Student: What is the starting design, and how does it sit?

The target is a squalene cyclase C-terminal domain-containing protein from Eubacteriales: MFYHVALLQGVLNSATEKLLLDYYISRAEGIYYVYYKCLGKLPETFASKETSHYLAAVEALADYQQAREKLSFVANWLISNKNECGSWDLGTSVKDGVYFPLADSWRRKELRISDCTERISNLLQKIT

The binder is an antibody Fv, numbered sequentially along each chain: VH: DVKLVESGGGLVKLGGSLKLSCAASGFNFDYYWMSWVRQTPEKRLELVAVIRADGSKTYYPDTVKGRFTISRDNAQNTLYLQMSSLKSEDTALYYCARENIFLGDALDYWGQGTTLTVSS VL: DVVMTQTPLSLPVSLGDQASISCRSSQSLLSEDGNYRLHWYLQKPGQSPKLLIYKASNRASGVPDRFSGSGSGTDFTLKISRVEAEDLGVYFCSQSAQSPRTFGGGTKLEIK

Modelled complex:
């Protein structure tokens, strides 16, 4: 499921791409092995492990040409959850469960915030 | 083109109230944190208030906390500043400004400003 | 609050001269994302402030390359390699690394 989402980027016509994005955003099961809830429903708590998994699922969709339109509700949410100092923090409860090589240790607050901020900034560049 | 236009300034007596407005156009207003910044007669710049893009939180320096309220109407692309319990030190030119997250939260666009004068 | 101190308060120049303006902060402006959140604004006479330099050294859109910013930690500098008449006005530094955002007192660039 996750690999199929990643492999179709740039291959689909506009109408089929819209249907694919609508399907993955609306499906109750989310994206298997990444996030097991509907992507159309934002996590209730931003600073949470759930948010990290949610963002991994959103990132799988972010390279599609119509992601800017379909994921605007995610962009608004991310922008609003920036702190006053220009950073994002997913919290101390977040463990490395994503596929990326993350910093060696998120136990150091500064490394966690730097990684979260880079990740979310990169996503925002794609979907705004 | 990005445009920010403040209005509602004027002359108000000590202890009075006034509400400022800022009309925004030329950009997706709900993608941006917005600020009010004032310039005193001595030409010093001071942050007055900040509001999140969705309006969910507001931030104030201690000098105005409890007296000023920033708000926004994203359907109308309008930012507001409700001021009360006005003091002589609140006399200033009030700017509406847009924060840009990709520029380190720099204030990348400012309006022309609207003047508040607080008289004794 | 982070105190921002600008020097000089007034900088008289001749057209074509190099100009240099200093901004010092009471705390490091290094943000957790590895950037220095120090910005420069120019307020020309009768106008509102306009963003000139962001994150210490990056020119805003449309800003000529005769403007350059540098610095780290608590010490930052704005340089103008060849002053032109359109550069006259008051320069403000500002920080966004710590809440609340604060501004320097300004440096007036003016003709001798």
């Amino acid at each position: 499921m996750f690999y199929h989402v990643a492999l179709l980027q740039g291959v689909l016509n506009s109408a089929t791409e819209k249907l694919l994005l609508d399907y993955y955003i609306s499906r109750a099961e989310g994206i298997y092995y990444v996030y097991y809830k509907c992507l159309g429903k934002l996590p209730e708590t931003f600073a949470s492990k759930e948010t990290s998994h949610y963002l991994a699922a959103v990132e799988a969709l972010a390279d599609y040409q119509q992601a800017r339109e379909k994921l605007s509700f995610v962009a608004n949410w991310l922008i609003s959850n920036k702190n006053e100092c220009g950073s994002w923090d997913l919290g101390t409860s977040v463990k490395d469960g994503v596929y990326f090589p993350l910093a060696d240790s998120w136990r150091r607050k500064e490394l966690r915030i730097s990684d979260c901020t880079e990740r979310i900034s990169n996503l925002l560049q794609k979907i705004t | 083109d990005v445009k920010l236009v403040e209005s509602g300034g004027g002359l108000v007596k000590l202890g009075g109230s006034l509400k400022l407005s800022c009309a925004a156009s030329g950009f997706n207003f709900d993608y941006y944190w917005m600020s009010w910044v004032r310039q005193t007669p001595e030409k010093r710049l001071e942050l007055v208030a900040v509001i999140r893009a969705d309006g969910s939180k507001t931030y104030y320096p201690d000098t105005v906390k409890g007296r000023f309220t920033i708000s926004r109407d994203n359907a109308q692309n309008t930012l507001y500043l409700q001021m009360s319990s006005l003091k002589s030190e609140d006399t200033a030119l009030y700017y509406c400004a847009r924060e840009n997250i990709f520029l380190g939260d720099a204030l990348d666009y400012w309006g022309q400003g609207t003047t508040l004068t607080v008289s004794s | 609050d982070v105190v921002m101190t600008q020097t000089p308060l007034s900088l008289p120049v001749s057209l074509g001269d190099q100009a240099s303006i200093s901004c010092r902060s009471s705390q490091s402006l290094l943000s957790e994302d590895g950037n220095y959140r120090l910005h420069w604004y120019l307020q020309k006479p009768g106008q509102s402030p306009k963003l000139l330099i962001y994150k210490a050294s990056n020119r805003a859109s449309g800003v000529p390359d005769r403007f350059s910013g540098s610095g780290s930690g608590t010490d930052f500098t704005l340089k103008i390699s060849r002053v032109e008449a359109e550069d006259l006005g008051v320069y403000f530094c500002s920080q966004s690394a710590q809440s609340p955002r604060t501004f320097g007192g300004g440096t007036k660039l003016e003709i001798k």

Tutor: All structures and outcomes here are computed predictions, not measurements. The Fv surrounds a target loop running from K82 to W88. Heavy W33, I101 and D105 meet K82, heavy Y59 and light S99 meet E84, and light R37 reaches C85 and G86. Heavy Y31 and F102 rest on the flanking helices.

Student: With that as the baseline, what does heavy I101R do? The isoleucine, in CDR-H3, packs against target K82.

Tutor: It is strongly disfavored by the calculation, and no reliable pose emerges. A long, positively charged side chain probably fits poorly beside that lysine.

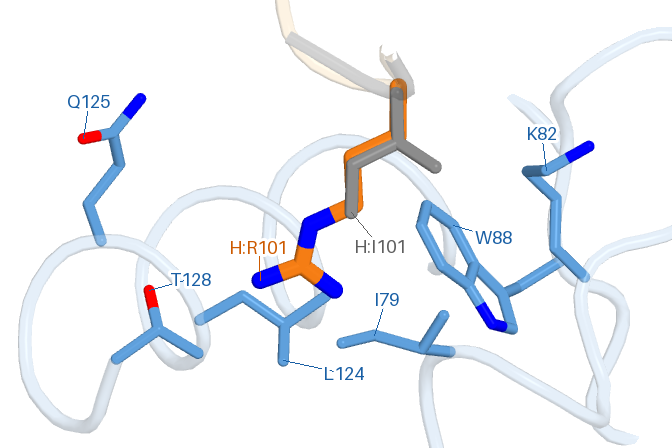
Heavy I101R overlaid on the baseline pose near target I79, K82 and W88, with the old side chain gray, the new one orange and target residues blue. Dashes in these pictures mark polar contacts in a single prediction; the text follows the consensus of the predictions, so the two can differ.

Student: Next door, heavy F102 lies against target L124 and Q125. What about F102I?

Tutor: Predicted binding is greatly reduced, and the placement becomes uncertain. Isoleucine is also hydrophobic, so this helix surface may need the ring's breadth and reach.

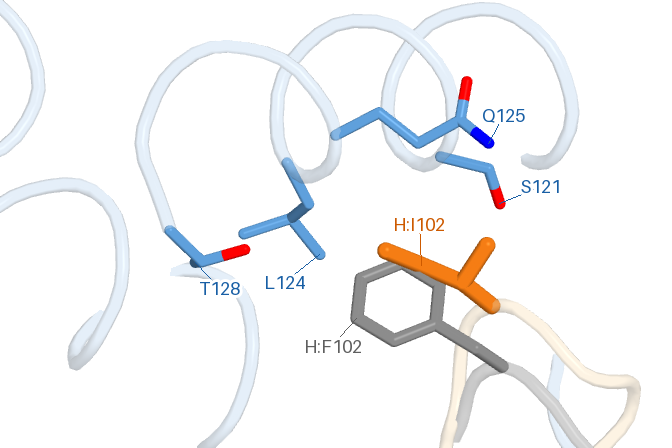
Heavy F102I with target S121, L124, Q125 and T128.

Student: And heavy W33D+D105Y? W33 hydrogen-bonds to the target's I79 backbone and covers K82, N83 and E84, while D105 forms a salt bridge with K82.

Tutor: The pair is predicted to impair binding severely, leaving no dependable pose. Losing the broad ring, losing the salt bridge or placing an acid near E84 could each contribute.

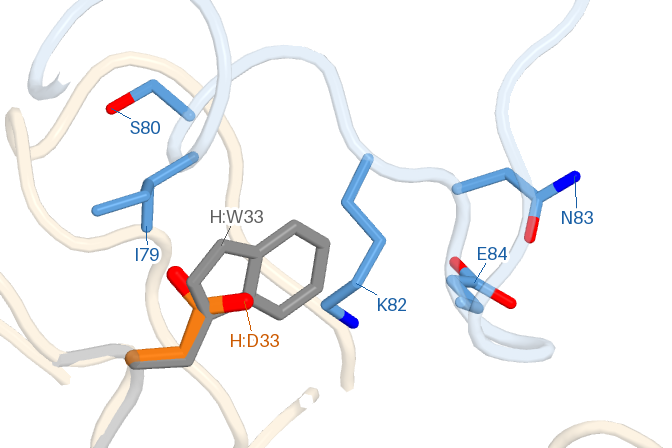
Heavy W33D overlaid on the baseline pose near target I79, K82, N83 and E84.

Student: Heavy D30, in CDR-H1, only grazes target N76. How does D30N fare?

Tutor: Predicted binding is essentially unchanged. Asparagine makes the same faint contact, suggesting that the charge matters little here.

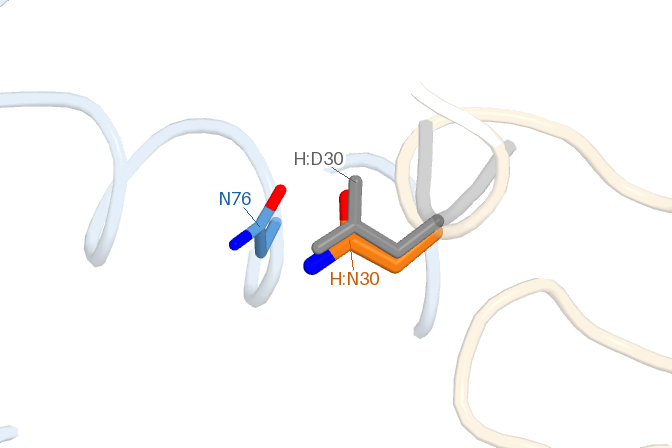
Heavy D30N beside target N76.

Student: What about heavy R52K in CDR-H2? The arginine packs on target S80 and hydrogen-bonds to its backbone.

Tutor: This edit is favored by the calculation and joins the baseline. Lysine keeps the hydrogen bond without the packing. Perhaps a slimmer donor fits more easily, though the contacts alone don't explain the gain.

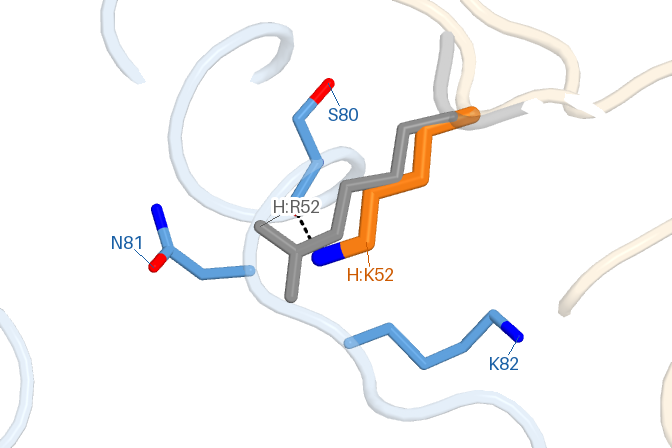
Heavy R52K with target S80, N81 and K82.

Student: What happens with heavy D30H+D54L? D30 skims target N76, and D54 hydrogen-bonds to S80 through both backbone and side chain.

Tutor: Predicted binding is reduced. H30 still skims N76, while L54 leaves S80 to pack on N76. Heavy W33 loses N83, and light S31 gains a hydrogen bond to the C85 backbone. The lost S80 bonds are a plausible cause, but the edits aren't separated.

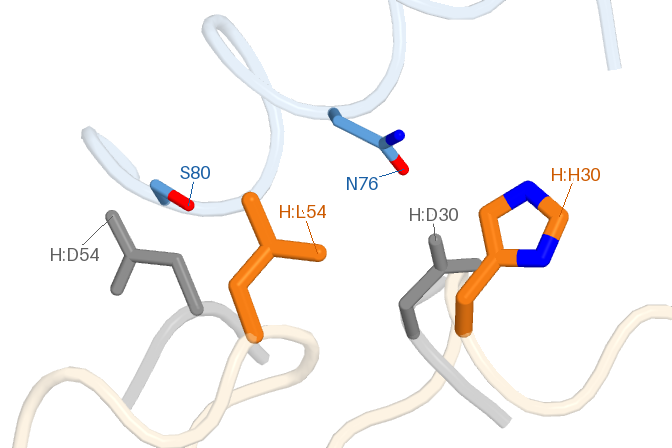
Heavy D30H+D54L with target N76 and S80.

Student: Back at heavy I101, against target K82, what does I101V do?

Tutor: It is predicted to impair binding sharply, even though valine touches both K82 and W88. The contacts don't account for that. With arginine also disfavored, I infer that this spot is particular about isoleucine's size and shape.

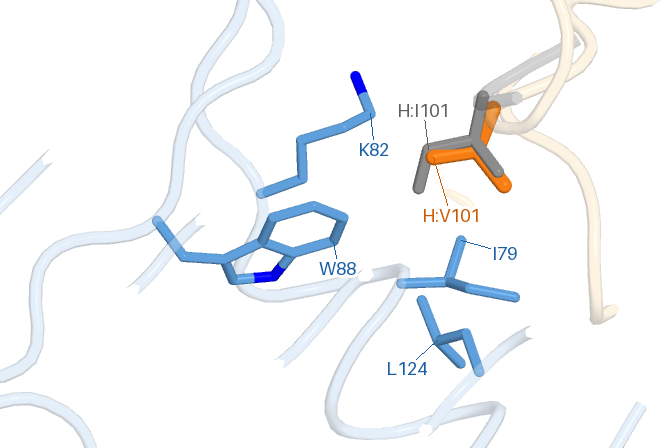
Heavy I101V with target I79, K82, W88 and L124.

Student: Light R37, in CDR-L1, now packs on target G86 and hydrogen-bonds to its backbone. What about R37Q?

Tutor: Predicted binding is much reduced, with no settled pose. Glutamine can donate hydrogen bonds, but may lack the length or charge to hold that backbone.

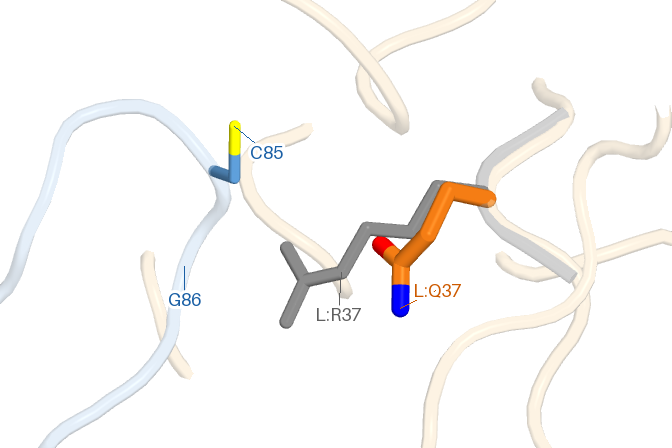
Light R37Q overlaid on the baseline pose near target C85 and G86.

Student: And heavy Y59F + light R37L? The tyrosine rests on target E84, and the arginine holds G86.

Tutor: The combination is heavily disfavored by the calculation and cannot be placed with confidence. Leucine also lacks arginine's reach and charge, which could suffice as an explanation. The effect of removing the tyrosine hydroxyl remains unknown.

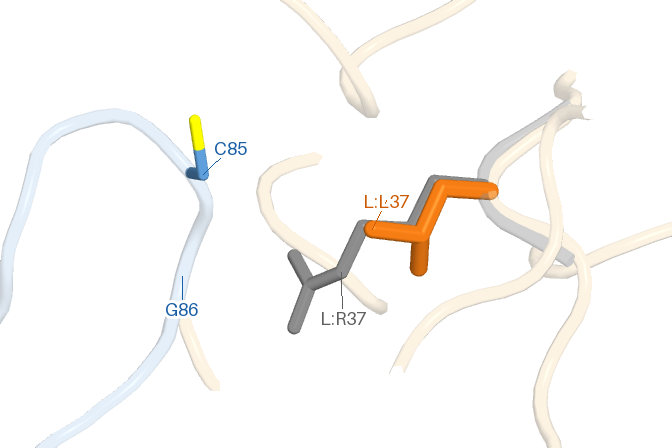
Light R37L overlaid on the baseline pose near target C85 and G86.

Student: How about heavy W33L + light E32Y? W33 bonds to target I79 and spans K82 to E84, while E32 packs on I113.

Tutor: Predicted binding is again greatly reduced, without a trustworthy pose. Leucine cannot supply tryptophan's hydrogen bond or flat face, and tyrosine may crowd the helix around I113. Either could be responsible.

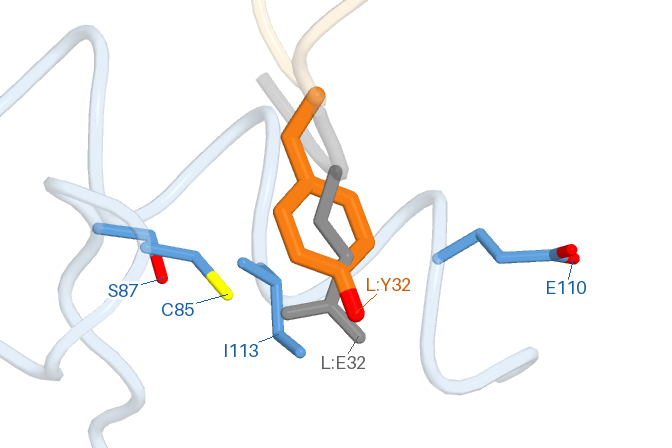
Light E32Y with target C85, S87, E110 and I113.

Student: What does light Y36I+S96A do? Y36 has no persistent target contact, and S96, in CDR-L3, just brushes C85.

Tutor: The pair is predicted to improve binding, so both edits enter the baseline. Neither gains contacts itself. Instead, light E32 forms a salt bridge with target K109, light D33 hydrogen-bonds to S87, and heavy D105 bonds to the G86 backbone. The smaller side chains may let nearby loops settle closer, though neither edit can be credited alone.

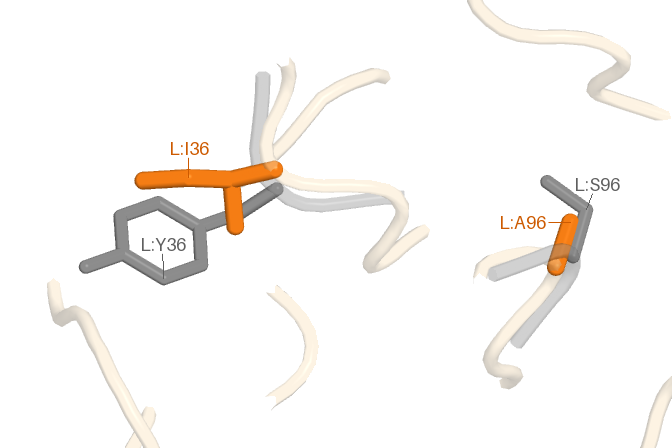
Light Y36I+S96A, with no target residue near enough to be drawn.

Student: What about heavy D30L+E99D? D30 grazes target N76, and E99, in CDR-H3, makes no steady contact with the target.

Tutor: This is strongly disfavored by the calculation. The L30 backbone hydrogen-bonds to N76 and heavy I101 gains I79, but heavy Y31 loses N76. D99 stays off the target. Those shifts don't readily explain so large a drop.

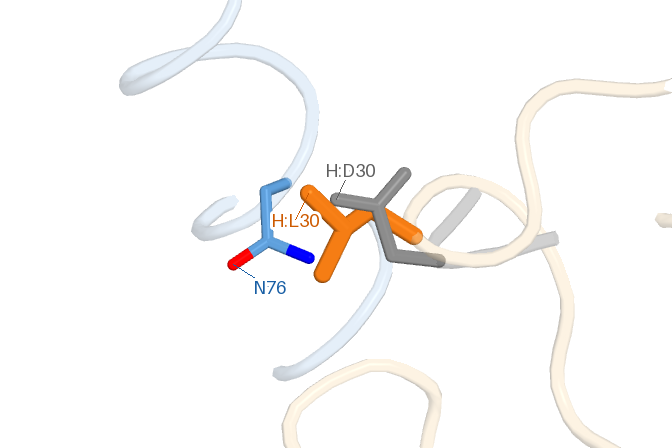
Heavy D30L, from the paired edit, beside target N76.

Student: And heavy D30L alone, at that glancing contact with N76?

Tutor: Predicted binding is about the same as the baseline's, and leucine merely brushes N76. That implicates E99D in the previous trial, alone or in combination. The longer glutamate may support the shape of CDR-H3.

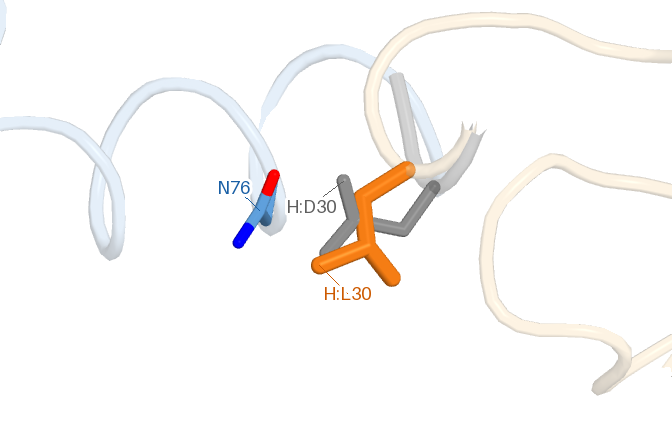
Heavy D30L beside target N76.

Student: What about heavy D30L + light Q98R? D30 skims target N76, and Q98 skims C85.

Tutor: Predicted binding is effectively unchanged, so the baseline stays. Both contacts remain faint, although light R37 gains packing on C85. These positions seem peripheral.

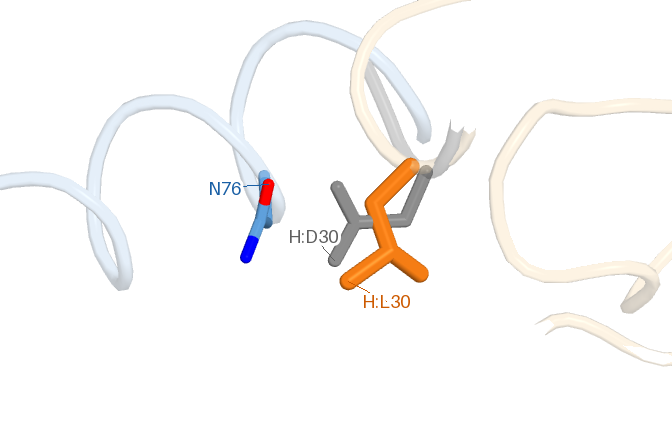
Heavy D30L, from the variant also carrying light Q98R, beside target N76.

Student: Which design comes out best overall?

Tutor: The one carrying heavy R52K and light Y36I+S96A. Its predicted binding is greatly improved over the start, with moderate confidence in the interface.

Its sequences are: VH: DVKLVESGGGLVKLGGSLKLSCAASGFNFDYYWMSWVRQTPEKRLELVAVIKADGSKTYYPDTVKGRFTISRDNAQNTLYLQMSSLKSEDTALYYCARENIFLGDALDYWGQGTTLTVSS VL: DVVMTQTPLSLPVSLGDQASISCRSSQSLLSEDGNIRLHWYLQKPGQSPKLLIYKASNRASGVPDRFSGSGSGTDFTLKISRVEAEDLGVYFCSQAAQSPRTFGGGTKLEIK

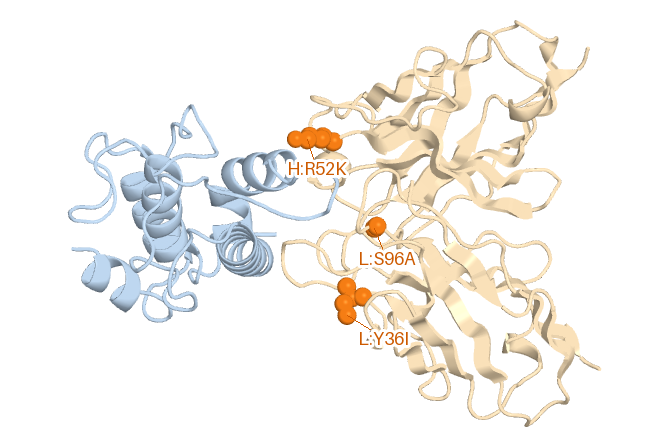
The whole final complex, with the target pale blue, the binder pale orange and the changed side chains as orange spheres.

Student: So what does this target want from a binder?

Tutor: The predictions favor polar partners along the target's loop, framed by closely fitted hydrophobic groups. Single edits support isoleucine at heavy 101 against K82, an aromatic ring at heavy 102 against L124 and Q125, arginine at light 37 for the loop backbone, and lysine over arginine at heavy 52 for S80.

Paired edits suggest, less directly, keeping heavy W33's broad ring, the acids at heavy D54, heavy D105 and light E32, and heavy E99's length. They also favor smaller side chains together at light 36 and 96.

Heavy 30 and light 98 look tolerant but offer no predicted gain. Avoid putting positive charge beside K82, and don't assume that a conservative swap at the center of the interface is harmless.